# Mutating a helical minibinder against an HxlR-family regulator

The target is a transcriptional regulator of the HxlR family. Its site is a largely helical, hydrophobic surface bordered by loops and a few charged side chains.

Target sequence: MARARAQDRNVCGVSAAIAVVEGKWKPTLLWLLESGPHRPAELRRKLPEISEKVLTQALREMEADGLVHREVYDVLPLKTVYSLTGIGRELSELLAPLSHWGHRRLDSLTAVPTAS

Starting minibinder, 71 residues: SEEDEELEELFKEFKEKISEYSPEGGEQFDEFKEYLKKLAEEYEGEEKEEKIINALIAFAIAVVIEKEANS

This is the structural model for those sequences.
């Protein structure tokens, strides 16, 4: 499904790919998965605002795009664990400037305001 | 403005990372930057930041996916 989007890249690959990445949770999920594999319940505990449905949809989209790997343990009840692929880790590294910028914004919001 | 200076620094850092990963992506970023500047002029506050951040993320994913698709 996500693979079909690549067929429109003859005009402008960047424009076509912008449509692939809509979702406010995917960058945060990349960051959380940098620390290692997570079960969906662990991700929800770290992101209490996200619903199970939205989380599952985001993870499936990231899996379809090759950013995360889903591993299923054959036990009862079945347990699913997500981890970054090599490509997912490459993307996380490319987004490091955004994390750096976001931390500066958070520090500014929590610090005593100064006139500037 | 101070916010505009922070955004320009972010764009510079982002381009440096993209160019290291994909020189072709780095060149494409120059064209994409004009779009980012239009967003920065059309929107204000949190909405501006959200639009710009989402666009940068979309660009990075596009670069990664295209590099994989061409291998």
């Amino acid at each position: 499904m996500a693979r079909a989007r690549a067929q429109d890249r003859n005009v402008c690959g960047v424009s076509a790919a912008i449509a692939v990445v809509e979702g406010k949770w995917k960058p945060t999920l990349l960051w959380l998965l940098e620390s290692g594999p997570h079960r969906p319940a662990e991700l929800r505990r770290k992101l209490p605002e996200i619903s199970e449905k939205v989380l599952t949809q985001a993870l499936r989209e990231m899996e379809a795009d090759g950013l995360v790997h889903r591993e299923v343990y054959d036990v009862l009840p079945l347990k699913t664990v997500y981890s970054l692929t090599g490509i997912g880790r490459e993307l996380s590294e490319l987004l490091a400037p955004l994390s750096h910028w976001g931390h500066r914004r958070l520090d500014s919001l929590t610090a005593v305001p100064t006139a500037s | 403005s101070e916010e505009d200076e922070e955004l320009e620094e972010l764009f510079k850092e982002f381009k440096e990372k993209i160019s290291e990963y994909s020189p072709e992506g780095g060149e494409q970023f120059d064209e994409f930057k004009e779009y980012l500047k239009k967003l920065a002029e059309e929107y204000e506050g949190e909405e501006k930041e959200e639009k710009i951040i989402n666009a940068l993320i979309a660009f990075a994913i596009a670069v990664v996916i295209e590099k994989e698709a061409n291998s």

The binder's first helix initially lies along target Leu94, Pro97, Leu98 and Trp101, and its second touches target Val14. Its third runs from target Trp101 past Pro27 and Val21 to Ile87. All structures here are computed, so every binding effect is a prediction, not a measurement. Each candidate is made from the best design so far, the parent sequence.

## 1. F32Y+E49L+E66V

By the model's reckoning, this candidate binds more weakly than the parent sequence. It cannot be placed reliably, so its contacts are unknown. E49L removes a salt bridge to target Arg105 and F32Y alters a ring that meets target Val14, but neither can be singled out.

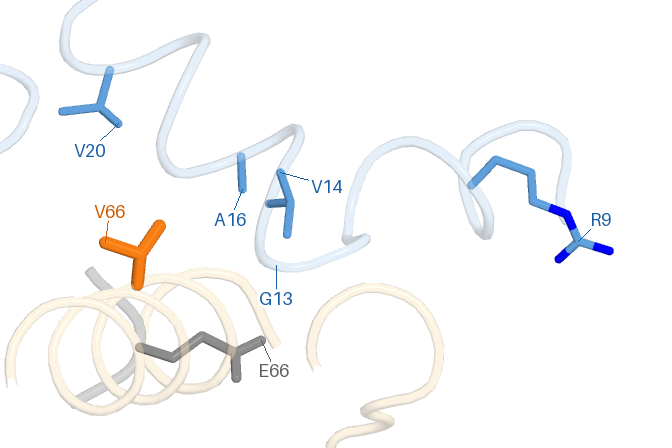
E66V near target Gly13, Val14 and Val20, with the old side chain gray, the new one orange and target residues blue. Only one of the repeated predictions is pictured each time, with dashes for its possible hydrogen bonds; the discussion ignores those that don't recur across predictions.

## 2. E66D

As a result of E66D, predicted affinity is neither gained nor lost. Neither acid holds a contact from this third-helix position. The pose shifts and binder Ala58 leaves target Ile18, at no evident cost.

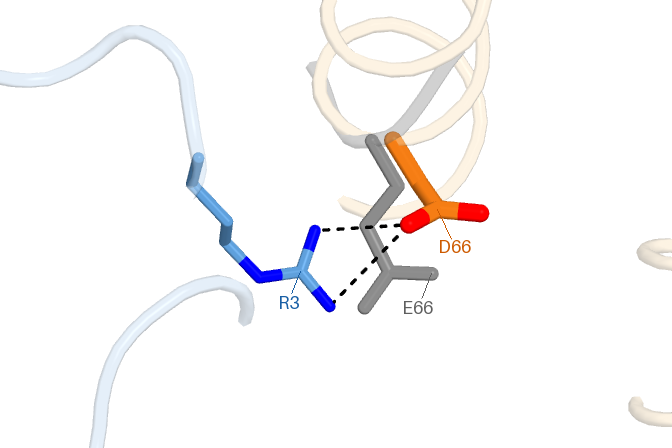
E66D near target Arg3, with the old binder laid onto the new pose.

## 3. A58G

Under A58G, computed affinity goes up. Binder Ala58, in the third helix, rests against target Ile18, whereas glycine makes no lasting contact. Losing the methyl may let the helix settle differently, since the pose moves, but the contacts alone do not explain the gain. A58G is carried forward.

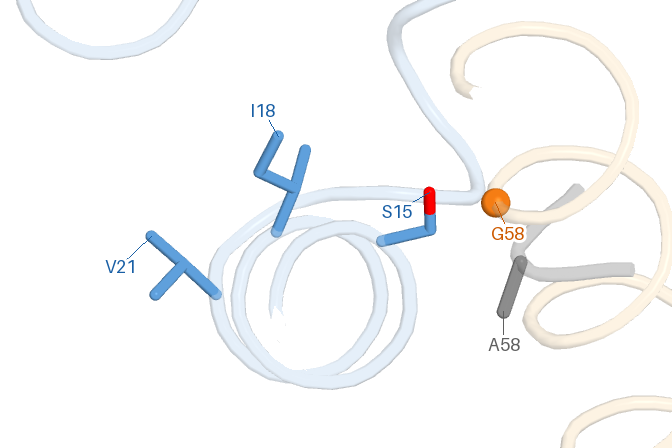
A58G beside target Ser15, Ile18 and Val21.

## 4. I53L+G58A+E68A

Per the model, this combination probably does not alter affinity. Binder Leu53 keeps isoleucine's contacts with target Leu98 and Trp101, and Ala68 stays on target Ile87 while shedding a negative charge near target Glu90. That relief might offset the restored methyl at 58. The parent sequence stays.

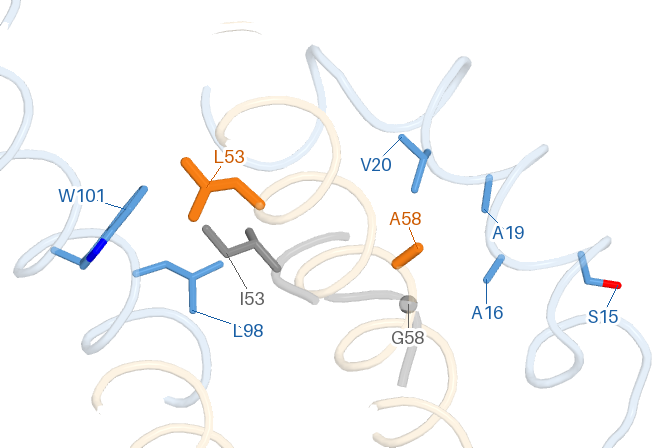
I53L and G58A with target Ala16, Ala19, Leu98 and Trp101.

## 5. L56I

Between the parent sequence and the L56I candidate, neither is predicted to bind better. Isoleucine reaches target Leu98, which binder Leu56 no longer engages steadily, but the added contact brings no clear benefit and is not kept.

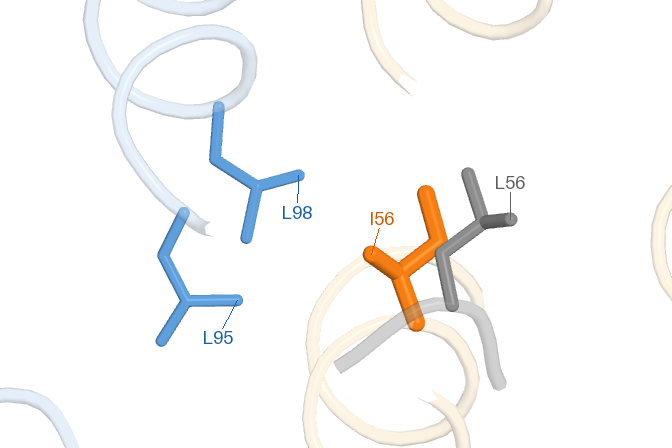
L56I beside target Leu95 and Leu98.

## 6. N54L+I57L+V64Y

The model makes this candidate a far weaker binder. In the parent sequence, Asn54 grazes target Gly23, Ile57 meets target Pro27 and Leu98, and Val64 meets target Ile87 and Leu91. Reshaping so much of the third helix may spoil its fit, though no dependable pose emerges to show how.

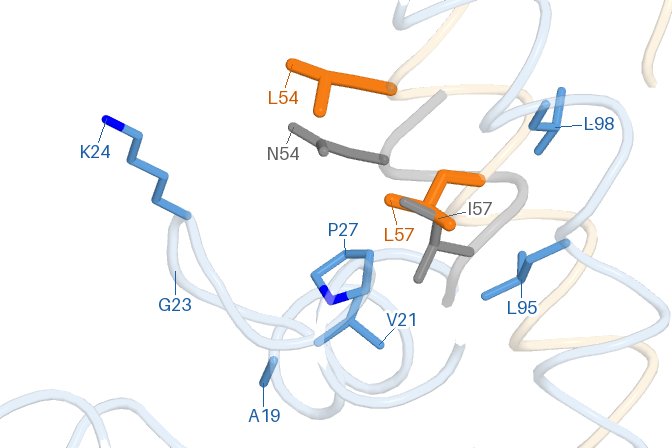
I57L and N54L near target Gly23, Pro27 and Leu98.

## 7. E68Y

With E68Y, expected affinity is essentially unchanged. Tyrosine keeps the contact with target Ile87 and replaces a like-charge approach to target Glu90 with a hydrogen bond. That looks favorable, but the pose also shifts, and the mutation is not retained.

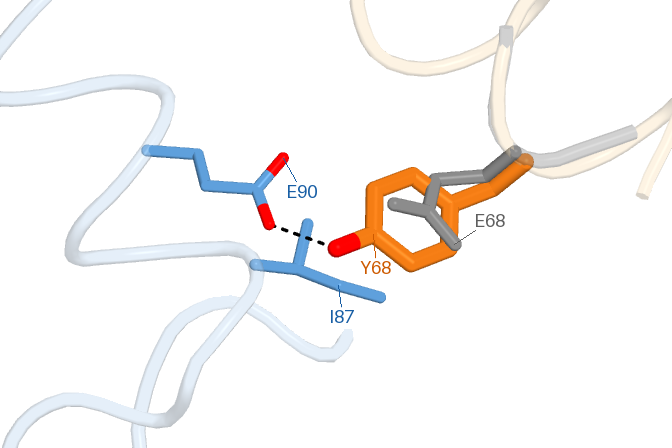
E68Y with target Ile87 and Glu90, the old binder laid onto the new pose.

## 8. E6V+E68N

Under E6V+E68N, modeled affinity holds steady. Binder Val6, in the first helix, leans on target Trp101, which glutamate only brushes. Binder Asn68 stays on target Ile87 and hydrogen-bonds to the backbone of target Asp65. These additions are not enough to displace the parent sequence.

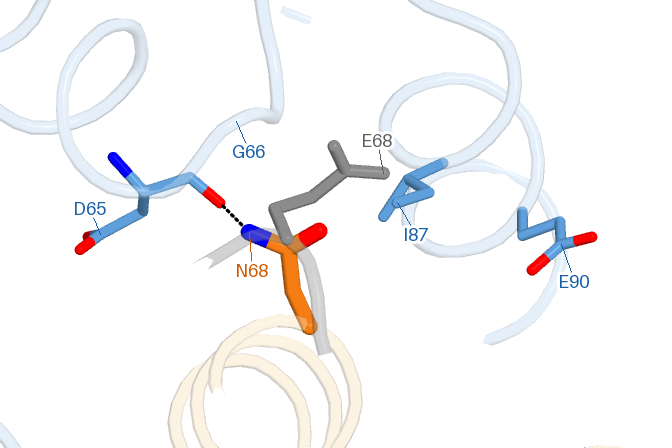
E68N among target Asp65, Ile87 and Glu90.

## 9. E6R+L7R+N54F

Per the model, these mutations probably lower affinity sharply, and no trustworthy pose remains. Binder Leu7 normally lies against target Trp101, and Asn54 skims target Gly23. Added charge near the tryptophan or bulk against the glycine's loop could each be responsible.

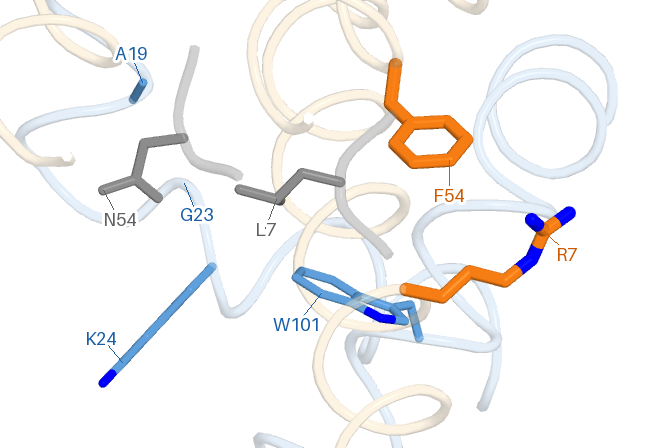
N54F and L7R near target Gly23, Lys24 and Trp101, with the candidate laid onto the earlier pose.

## 10. I61F

Of the parent sequence and the I61F candidate, the better predicted binder is the candidate. Binder Ile61 contacts only target Leu91, while the ring also reaches Ala17, Val20 and Leu67, apparently filling a hydrophobic hollow. Binder Ile65 picks up target Ile87 as well. I61F is kept.

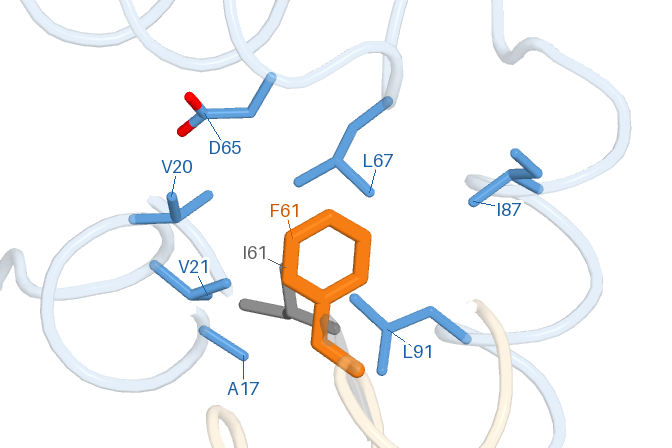
I61F among target Ala17, Val20, Leu67 and Leu91.

## 11. G58A+A62F

By the model's reckoning, this candidate binds far more weakly. Binder Phe62 presses on target Ala17, which alanine only grazes, and Ala58 just reaches target Val21. Added bulk may hold the third helix off the surface, although the two mutations are not separated.

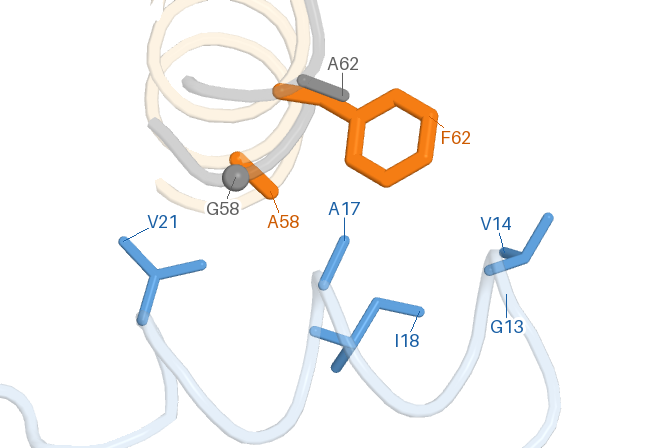
A62F and G58A facing target Val14, Ala17 and Val21.

## 12. E68R+S71Q

As a result of E68R+S71Q, predicted affinity is gained. Binder Arg68 still lies on target Ile87 and turns a likely repulsion from target Glu90 into a salt bridge. That is a plausible cause, since the binder's terminal residue stays free either way, but it is not isolated. Both mutations are kept.

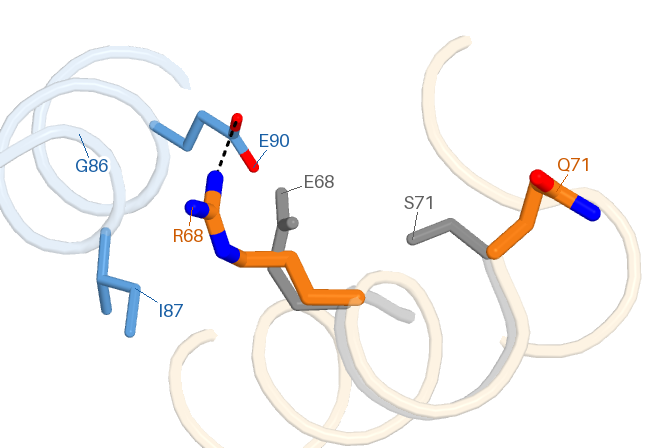
E68R and S71Q with target Gly86, Ile87 and Glu90.

## 13. I53T+I57T

Under I53T+I57T, computed affinity rises. Binder Thr53 only brushes target Leu98 and Trp101, where isoleucine sits firmly, and Thr57 trades target Pro27 for Val21 while keeping Leu95. The pose shifts and binder Ile52 gains target Trp101, so the smaller side chains may allow better seating. Both join the parent sequence.

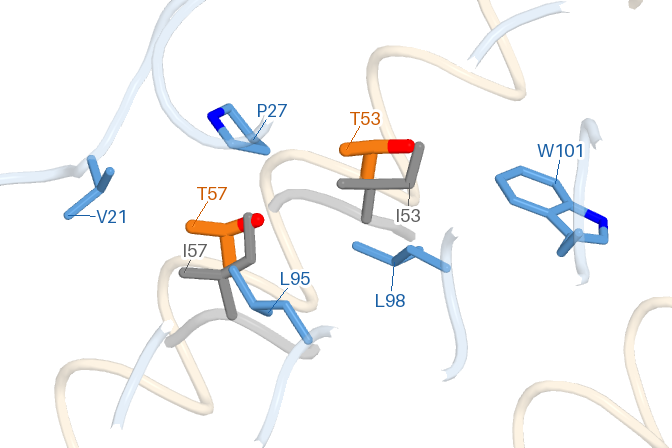
I57T and I53T with target Val21, Pro27, Leu95 and Trp101.

## 14. E16K

Per the model, E16K probably leaves affinity unaltered. This first-helix position has no stable target contact with either charge. Binder Glu49 picks up target Gly102, but the parent sequence stands.

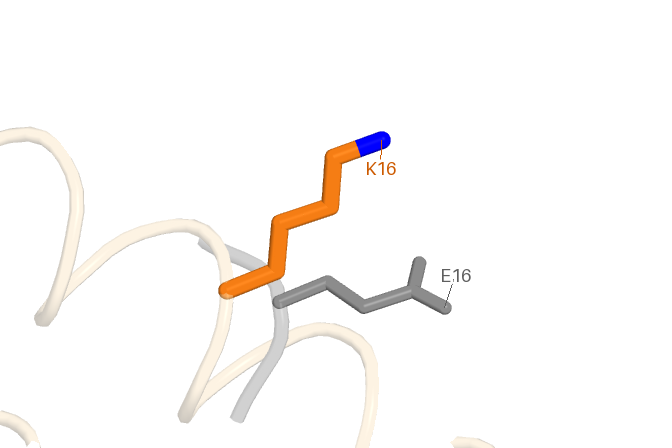
E16K, with no target residue close enough to draw.

## 15. E13Y+A55N+F61L

Set against the parent sequence, this candidate is the better predicted binder. Binder Tyr13 keeps glutamate's contact with target Pro97, and Asn55 gains one with target Ile18. Binder Leu61 meets target Ala17, Val20 and Leu91, where phenylalanine by now meets Val21, Asp65, Leu67 and Leu91. Elsewhere, binder Thr53, Thr57 and Phe59 gain packing while Phe14 and Ile65 lose some. Credit cannot be divided, and all three mutations are carried forward.

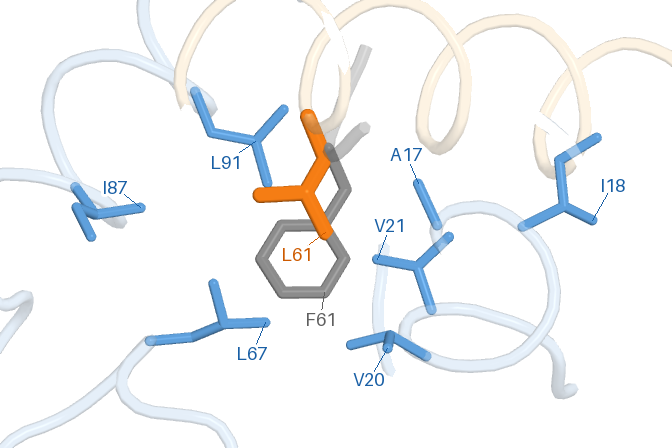
F61L among target Ala17, Val20, Leu67 and Leu91.

## 16. L10Q+E50R

The model rates this candidate a much weaker binder. Binder Gln10 loses leucine's contact with target Pro97, and Arg50 loses glutamate's light touch on target Gly23 and Lys24. Binder Leu7, Glu49 and Ile52 all release target Trp101, suggesting that the pair unsettles this hydrophobic cluster.

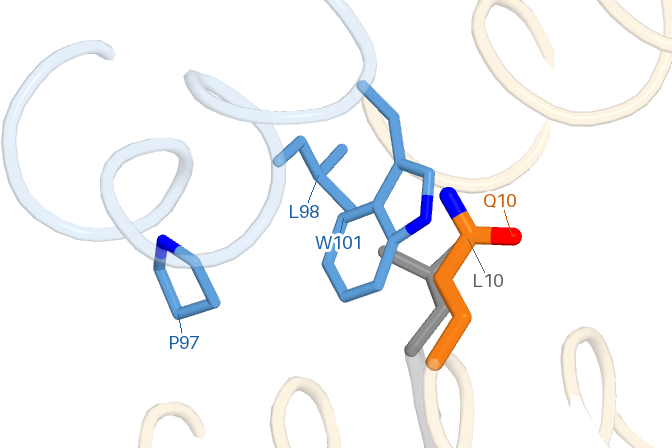
L10Q against target Pro97, Leu98 and Trp101.

## 17. F14V+A60F+A62Q

With these mutations, a great deal of predicted affinity is lost. Yet binder Val14 firms up a faint contact with target Pro97, Phe60 adds target Leu95 to Leu94, and Gln62 adds target Gly13 and a hydrogen bond to the target's Val14 backbone. The contacts do not explain the loss; disturbed packing between the binder's helices is one possibility.

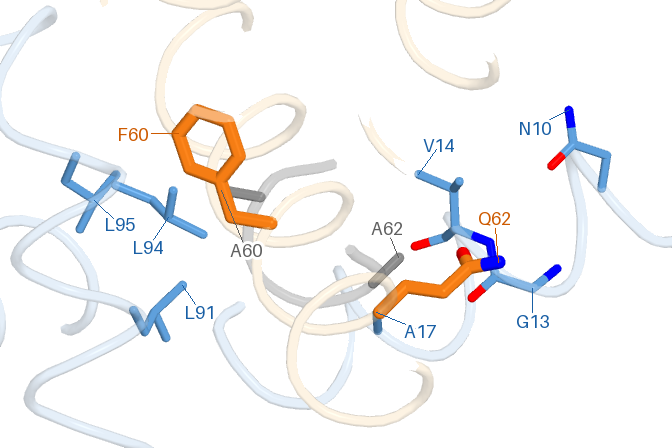
A62Q and A60F with target Gly13, Val14, Leu94 and Leu95.

## 18. L10F+K17R

Under L10F+K17R, modeled affinity falls steeply. Binder Phe10 retains leucine's partners, target Pro97, Leu98 and Trp101, while Arg17 keeps target Pro97 and adds Leu94. The ring may fit less well, but the contacts offer no clear cause.

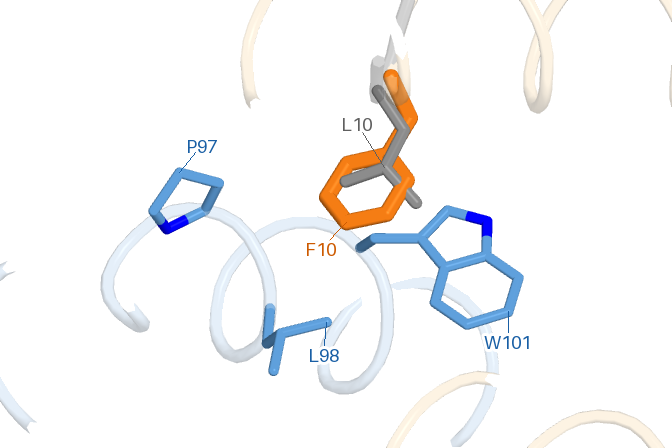
L10F against target Pro97, Leu98 and Trp101.

## 19. F14I+V64A

Per the model, F14I+V64A probably lowers affinity greatly. Binder Ile14 settles on target Pro97, while Ala64 keeps target Ile87 but loses Glu90. Binder Ile18 and Thr57 also leave target Leu94 and Leu91, respectively. Both candidates that replace binder Phe14 fare badly, hinting at a structural role for its ring, though neither isolates it.

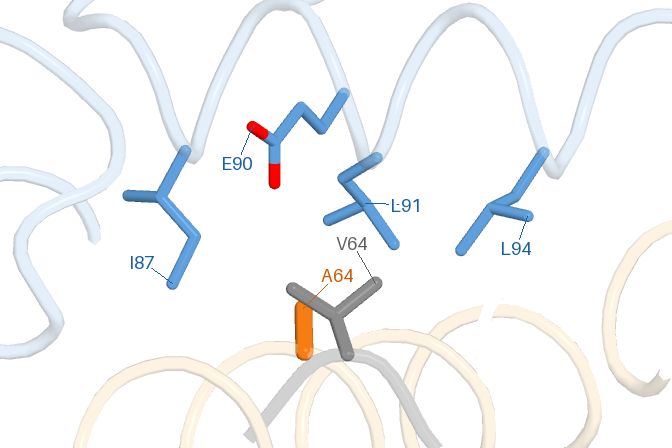
V64A near target Ile87, Glu90 and Leu91.

## What this target wants from a binder

The best design is candidate 15, carrying E13Y+I53T+A55N+I57T+A58G+I61L+E68R+S71Q. It is predicted to bind far better than the start, with a confidently modeled interface.

Final sequence: SEEDEELEELFKYFKEKISEYSPEGGEQFDEFKEYLKKLAEEYEGEEKEEKITNNLTGFALAVVIEKRANQ

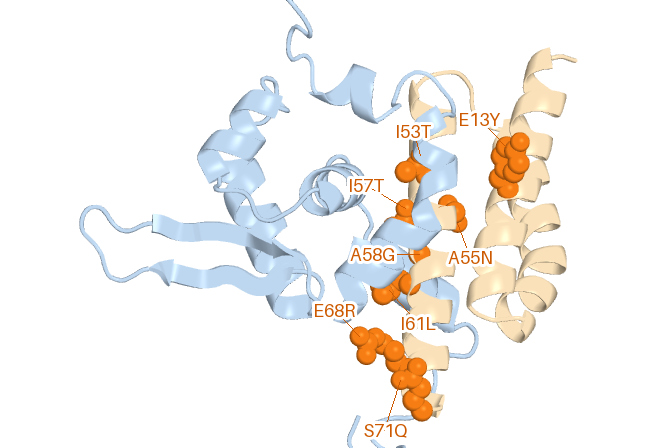
The final complex, with the target pale blue, the binder pale orange and side chains that differ from the start as orange spheres.

The predictions favor hydrophobic cover for target Pro97, Leu98 and Trp101, centered on binder Leu10 and supported by Leu7, Tyr13 and Ile52. Along the binder's third helix, they favor compact threonines at 53 and 57 near target Pro27, glycine at 58, and leucine or phenylalanine at 61 reaching toward target Ala17, Val20 and Leu91. Polar contacts flank this core: binder Arg68 and Tyr21 engage target Glu90, and binder Glu49 hydrogen-bonds to target His103.

They disfavor large hydrophobic residues at binder position 54, bulk at 60 and 62, and replacement of Leu10, Phe14 or Val64, although each warning rests on combined mutations. Extra contacts alone often bring no predicted gain, so the fit of the whole helix appears to matter more than the reach of any one side chain.